How do you get a grip on a surface that mixes oily side chains with negative charge? That is the problem posed by this site on a C-type lysozyme inhibitor domain-containing protein from Rhizobiaceae. Its strands carry aromatic rings, while its loops are rich in aspartate, glutamate and glycine. A binder has to cover the nonpolar parts while finding partners for any polar groups it takes away from water.

The target's sequence is: MIRRLRVIAGLVAFAAPAMPAMAEDVPTAVYKCDGGSTFTVRFENDTAYVSFPDGKTYDLPVAISGDGFRYEADGVELRGRGEDATLTVPGTAPLVCRAEDAD

Our starting design, a helical minibinder of 91 residues, is: QRELRRRYRRAFARLSDEEIRAALGTAAGNQIQAYFMFNDFSGTTPEEVIERILRLVARSAERRGLDPEESARRIRPLLEEALREEGLLPQ

The predicted pose of the binder on its target:
Amino acid sequence: MIRRLRVIAGLVAFAAPAMPAMAEDVPTAVYKCDGGSTFTVRFENDTAYVSFPDGKTYDLPVAISGDGFRYEADGVELRGRGEDATLTVPGTAPLVCRAEDAD
Amino acid sequence: QRELRRRYRRAFARLSDEEIRAALGTAAGNQIQAYFMFNDFSGTTPEEVIERILRLVARSAERRGLDPEESARRIRPLLEEALREEGLLPQ
């Protein structure tokens, strides 16, 4: 009555990814732009999740940049350095923005 | 806290953008910059901050088809030294 195969199966049952949801902070910026526009960005999974107060969103995968950060999809681009960023949406004037200071 | 975030920002500024990008690629460098610039570090220890950054680096490497353990191993000593120089880690 000796069961020899039980030990192996226990290691493969680790398919439930409960630990990725553990309370890790997601970097979030609030941008204030020339002209009065504002939006927030969450930086997660090599993606910038841009949200406007009117509910419009853009999911921008990371893109190659020689300096600073850049995220881009379908002509929508968030590019910046430090606290400064420009959001470009096709057919509109670029938004020139600065992240809200923490002080 | 604003003061704690400024200390982490100073620590990150000690790491050259070029060195991080050369070691980890553009995507991982952007994630580290966002983490230092915009994270809320309230209630976290410097050791926990490092572990969170290393997990971000590892996940980014995996998405790009790079070795996640090797990527994390390359950046860890740079992060630790930068934090020690700012007094965020014990010597």

Every structure and outcome here comes from a model's prediction, with nothing measured at the bench. Each mutant is built on the running best and compared with it, beginning with the starting design.

According to the structural model, N30S, in the binder's third helix, leaves binding about the same. The asparagine rests against target V62 and F69. The shorter serine keeps F69, trades V62 for the target's Y71 and hydrogen-bonds to the backbone of target R70. Elsewhere, binder Q31 gains a hydrogen bond to target Y71, while binder R21 loses one to target G68. The gains and losses may cancel, and the swap is not kept.

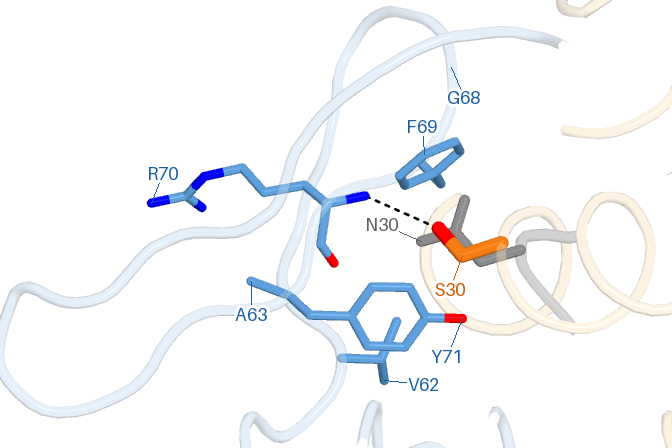
N30S near target V62, F69, R70 and Y71, with the old side chain in gray, the new one in orange and target residues in blue. In every panel, a dashed line is a polar contact in that particular model; the text goes by what most predictions agree on, which may be fewer bonds.

Note that N30H with I32L, both in helix 3, is expected to leave the complex about as strong as before. Histidine preserves the packing against target V62 and F69 and bonds to the backbone of target G68, as binder R21 lets go of it. Neither side chain at position 32 has a steady partner on the target. The starting design stays.

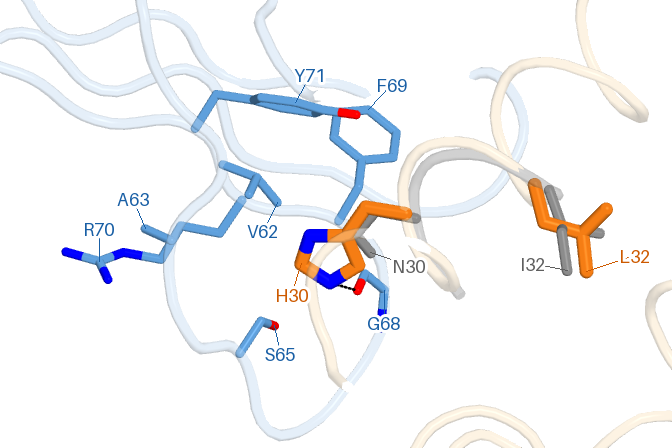
N30H and I32L, shown with target V62, G68 and F69.

If F38K is made in helix 3, predicted binding is poorer. The phenylalanine sits against target P27, A29, F43 and A99, all nonpolar. The mutant cannot be placed with confidence, so its contacts are unknown, but a charged amine seems a poor match for that patch. We keep F38.

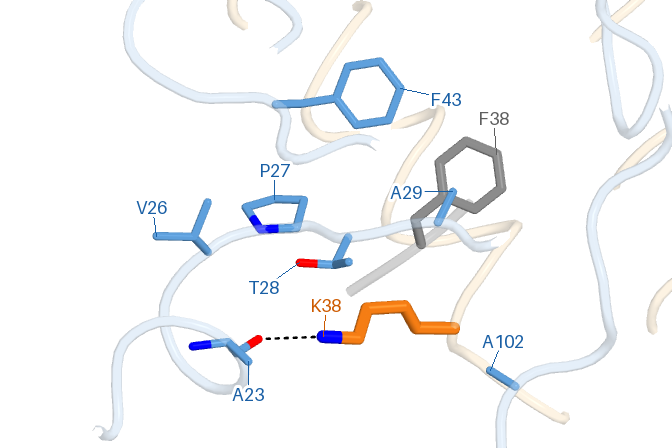
F38K, shown with target P27, A29 and F43.

For A27I, in the loop before helix 3, together with R59Y in helix 4, the direction of predicted binding is downward. Binder A27 touches target V62, and binder R59 forms a salt bridge with target E24. Losing that charge pair could hurt, as could crowding the loop, but the mutant has no reliable structure to consult. Both swaps are dropped.

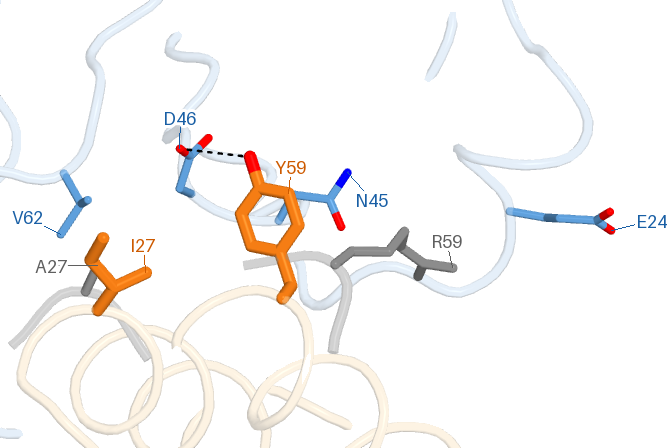
A27I and R59Y, shown with target E24, D46 and V62.

Q31K plus F38S in helix 3, compared with the running best, is predicted to reduce affinity. Binder Q31 hydrogen-bonds to target D46, while the binder's F38 ring covers the nonpolar patch. Serine is probably too small and polar to replace it, though the mutant's placement is uncertain and the lysine may share the blame. Neither is kept.

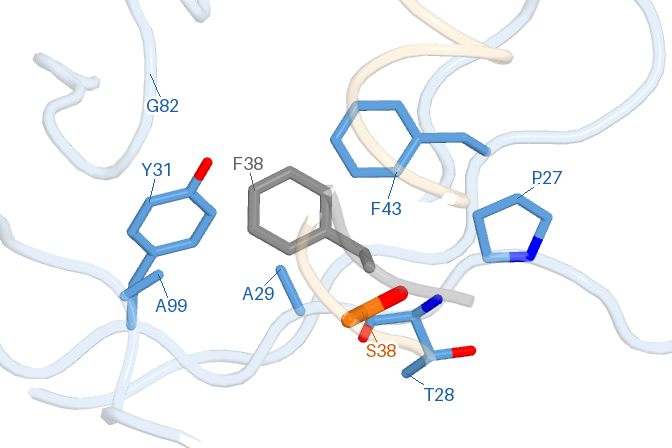
F38S near target P27, A29, F43 and A99, with the mutant laid onto the earlier design's pose.

According to the structural model, S60L in helix 4 decreases binding. The serine hydroxyl hydrogen-bonds to target D46, which a leucine side chain cannot do. No dependable pose emerges, but putting a bulky hydrocarbon beside a carboxylate is a plausible cost. Serine stays.

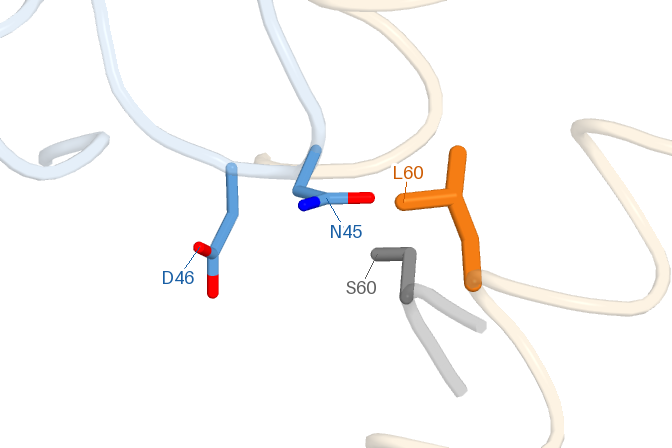
S60L beside target N45 and D46.

Note that R9K in helix 1 with R63K in helix 4 is expected to weaken the complex. Binder R9 pairs with target E83, and binder R63 lies against target N45 and D46, forming a salt bridge with the latter. The lysines' contacts are uncertain. Since charge is preserved, arginine's reach or its broad hydrogen-bonding head may matter at one or both positions. Both arginines remain.

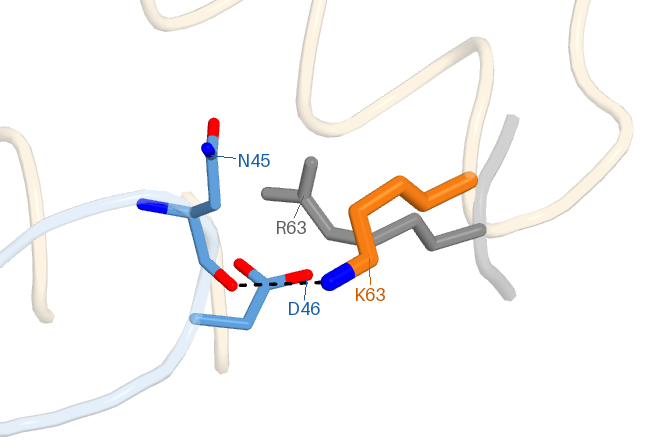
R63K beside target N45 and D46.

If Y35M in helix 3 and S60R in helix 4 are made together, modelled binding is poorer. The swaps remove a ring from target P27 and a hydroxyl from target D46, and leave the binding geometry unresolved. Arginine could in principle pair with aspartate, so perhaps it is, like leucine, too large here. The lost tyrosine could equally be responsible, and neither swap survives.

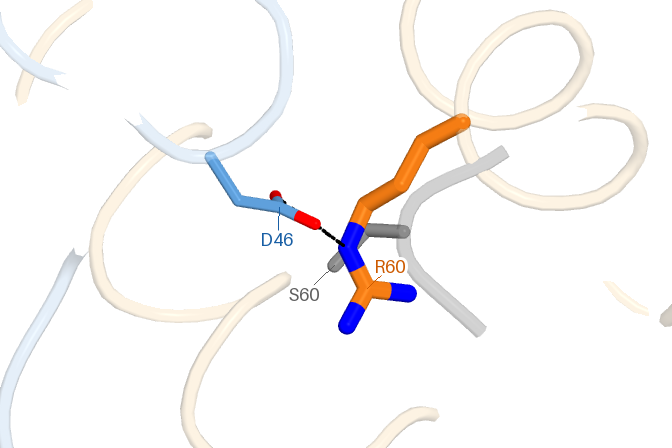
S60R beside target D46.

For Q31N in helix 3 with N39T in the following loop, the direction of predicted binding is sharply upward. Where glutamine reaches for target D46, the shorter asparagine nestles against target V62, F69 and Y71 and hydrogen-bonds to the target backbone at A63 and R70. Position 39 only grazes the target before and after.

The wider interface shifts too. Binder R5 and R6 engage the target's tail around D101, while binder A27 and N30 leave target V62 and binder R21 loses its bond to target G68. An amide can both donate and accept hydrogen bonds, which suits exposed backbone and makes N31 an appealing explanation, but neither swap is tested alone. This mutant becomes the running best.

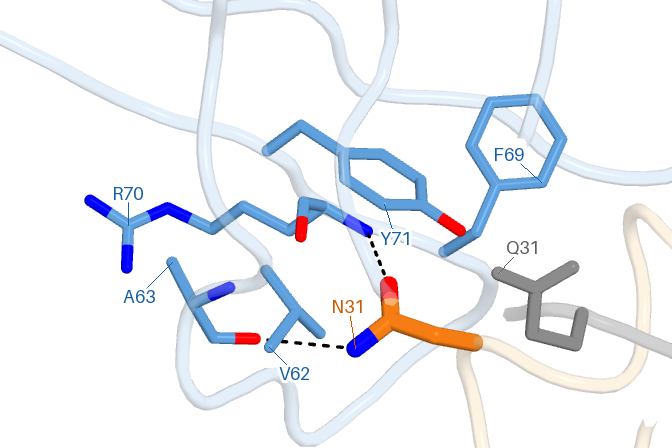
Q31N among target V62, A63, F69, R70 and Y71, with the old binder laid onto the new pose.

M37Q in helix 3 plus T39A in the loop, compared with the running best, is predicted to enhance affinity. Glutamine lies against target G82 just as methionine does, and position 39 remains peripheral. Binder F38 gains contact with target Y31, while binder R2 and R5 lose contacts with the target's tail. A better-seated ring might contribute, but the effect cannot be assigned to either swap. Both are carried forward.

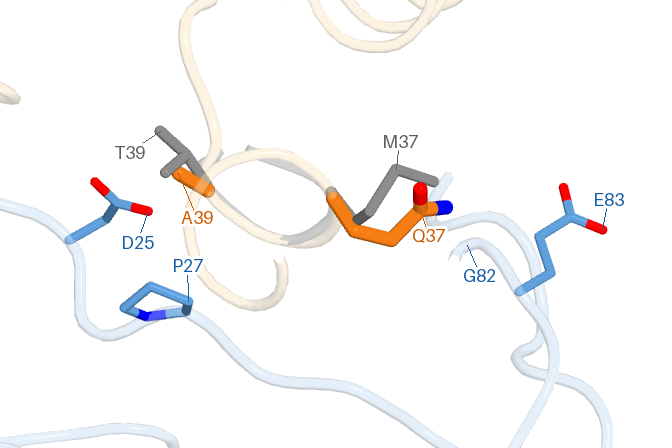
M37Q and T39A, shown with target D25, P27, G82 and E83.

According to the structural model, F38A greatly decreases binding. In the running best, the ring is surrounded by target P27, T28, A29, Y31, F43, F69 and A99. Of these, alanine reaches only P27, T28 and F43. Its methyl group probably leaves much of the pocket empty, and a new contact between binder A34 and target Y71 does not make up the loss. F38 stays.

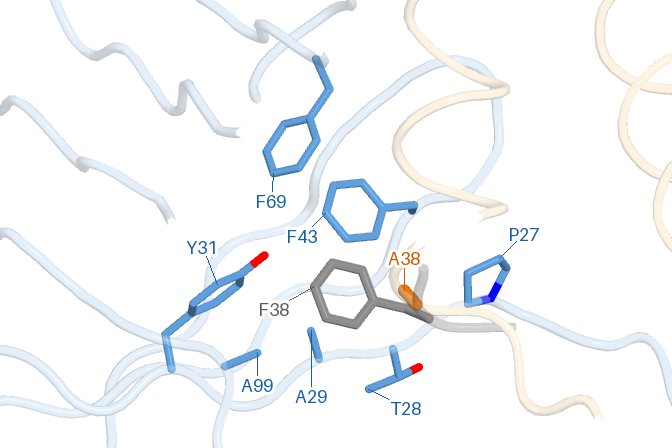
F38A among target P27, T28, A29, Y31, F43, F69 and A99.

Note that A28K, early in helix 3, is expected to weaken the complex. Alanine skims target V62, A63 and I64, and lysine skims only I64, so the local contacts explain little. The cost may be indirect: in helix 2, binder D17 loses its salt bridge to target R81, and binder R21 its bond to the backbone of target G66. The swap is discarded.

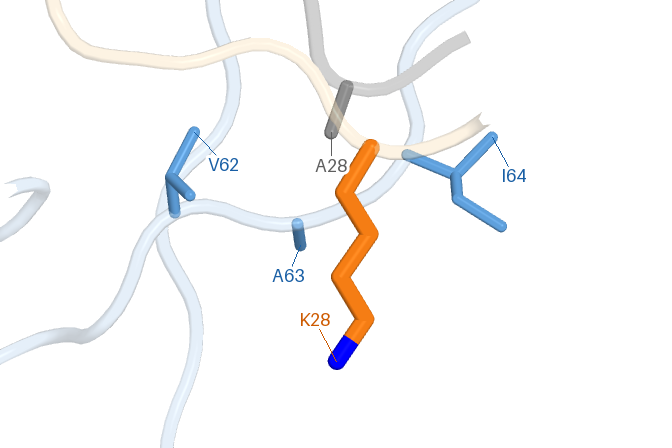
A28K near target V62, A63 and I64.

If R2P in helix 1 and A27L in the loop are made, binding is expected to be comparable. Both original residues only brush the target. Proline now rests on target D103, leucine rests on target A63 and I64, and binder D17 bonds to the backbone of target G68. The extra contact brings no clear net benefit, so the running best is unchanged.

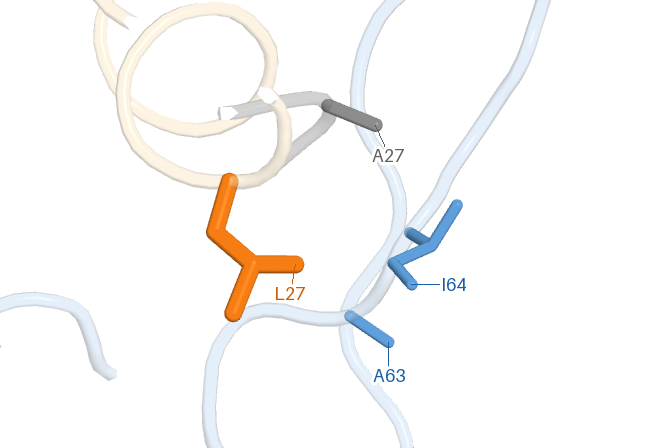
A27L near target A63 and I64, with the old binder laid onto the new pose.

For F38Y, the direction of predicted binding is steeply downward. Tyrosine keeps most of the ring's packing and adds hydrogen bonds to target Y31 and the backbone of target G82, but loses contact with target F69. Those bonds may not repay the cost of stripping water from the hydroxyl and fitting it into a snug pocket. Phenylalanine is retained.

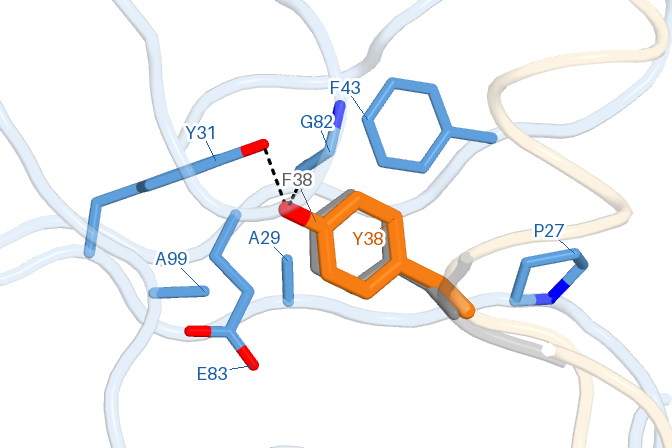
F38Y among target P27, Y31, F43, G82 and A99.

D17Y in helix 2 plus A27Y in the loop, compared with the running best, is predicted to reduce affinity. Binder D17 sits near the like charge of target D67 but also pairs with target R81. Its replacement lies along target S65, G66 and D67, bonding to the S65 backbone, while binder Y27 covers target V62 through I64. Losing the salt bridge, and binder R21's bond to target G66, may outweigh the new packing. Neither swap is kept.

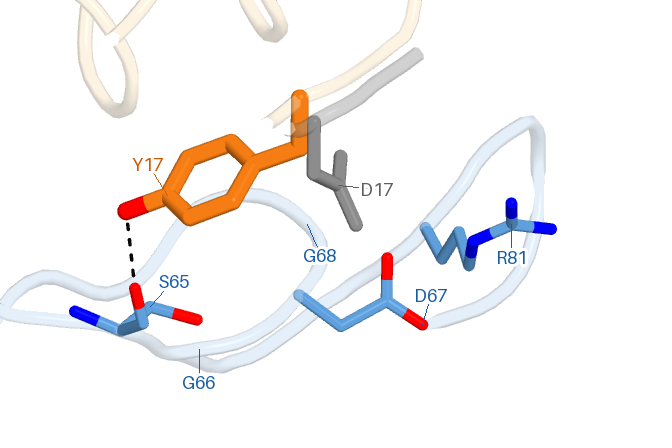
D17Y near target S65, G66, D67 and R81.

According to the structural model, Q33N in helix 3 increases binding. Glutamine presses against target G68, whereas asparagine only brushes target G68, F69 and R81. Binder D17 and N30 now hydrogen-bond to the backbone of target G68, and binder R21 moves its backbone bond from target G66 to S65. The shorter side chain may give its neighbors room to meet this loop. This mutant becomes the running best.

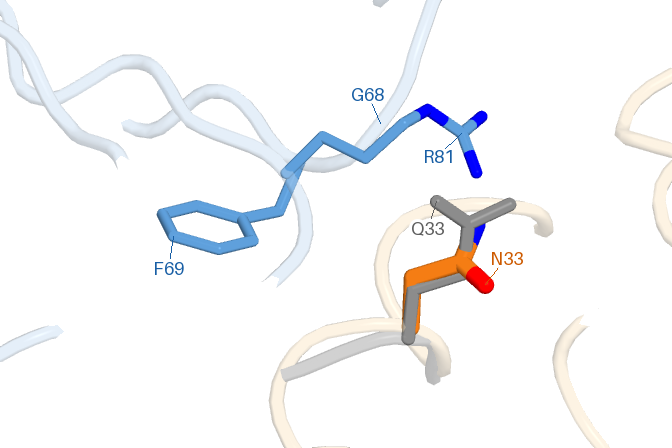
Q33N near target G68, F69 and R81.

Note that A39L in the loop with R52G in helix 4 is expected to weaken the complex severely. Binder A39 and R52 make only glancing contact with target P27 and E24, respectively, and the mutant has no trustworthy pose, so contacts do not explain the drop. Glycine may destabilize the helix, or leucine may crowd its surroundings. Both are dropped.

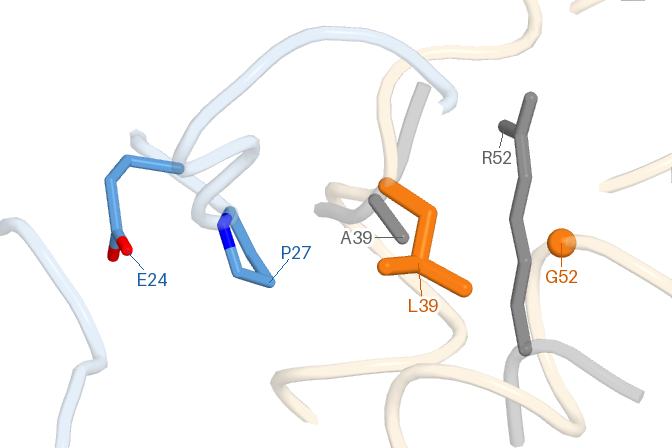
A39L and R52G, shown with target E24 and P27.

If Y35W and F38K are made in helix 3, predicted binding is far poorer. Binder Y35 leans on target P27, beside the pocket that binder F38 fills. The mutant's placement is uncertain. Lysine at 38 is already unfavorable alone in the starting design, making it a likely contributor, while tryptophan's share is unknown. Neither swap is kept.

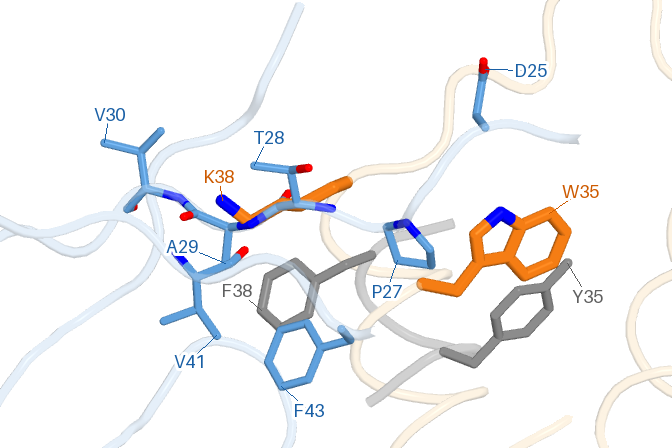
F38K and Y35W near target P27, A29 and F43, with the mutant laid onto the earlier design's pose.

The overall best design carries Q31N, Q33N, M37Q and N39A. It is predicted to bind far better than the start, with a confidently modelled interface. Its sequence is: QRELRRRYRRAFARLSDEEIRAALGTAAGNNINAYFQFADFSGTTPEEVIERILRLVARSAERRGLDPEESARRIRPLLEEALREEGLLPQ

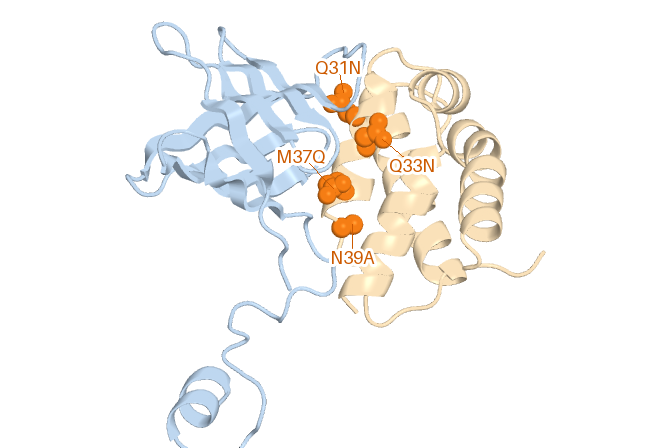
The whole final complex, with the target in pale blue, the binder in pale orange and side chains that differ from the start as orange spheres.

What the predictions favor against this target is a nonpolar anchor surrounded by well-fitted polar groups. Binder helix 3 supplies the core: phenylalanine at 38 fills the pocket, with A34 and Y35 packing alongside. Short amides suit binder positions 31 and 33, the first bonding to target backbone and the second apparently making room for its neighbors. Of the retained swaps, only Q33N is tested alone.

Around that core, the predictions favor keeping the binder's small S60 hydroxyl and its R63 beside target D46, its D17 opposite target R81, and its arginines facing the acidic loops. They argue against shrinking, charging or hydroxylating binder F38, adding bulk at binder position 60, or placing lysine at 28. Larger side chains at binder position 27 bring no gain in the combinations tried, so added contact alone is a poor reason to keep a swap.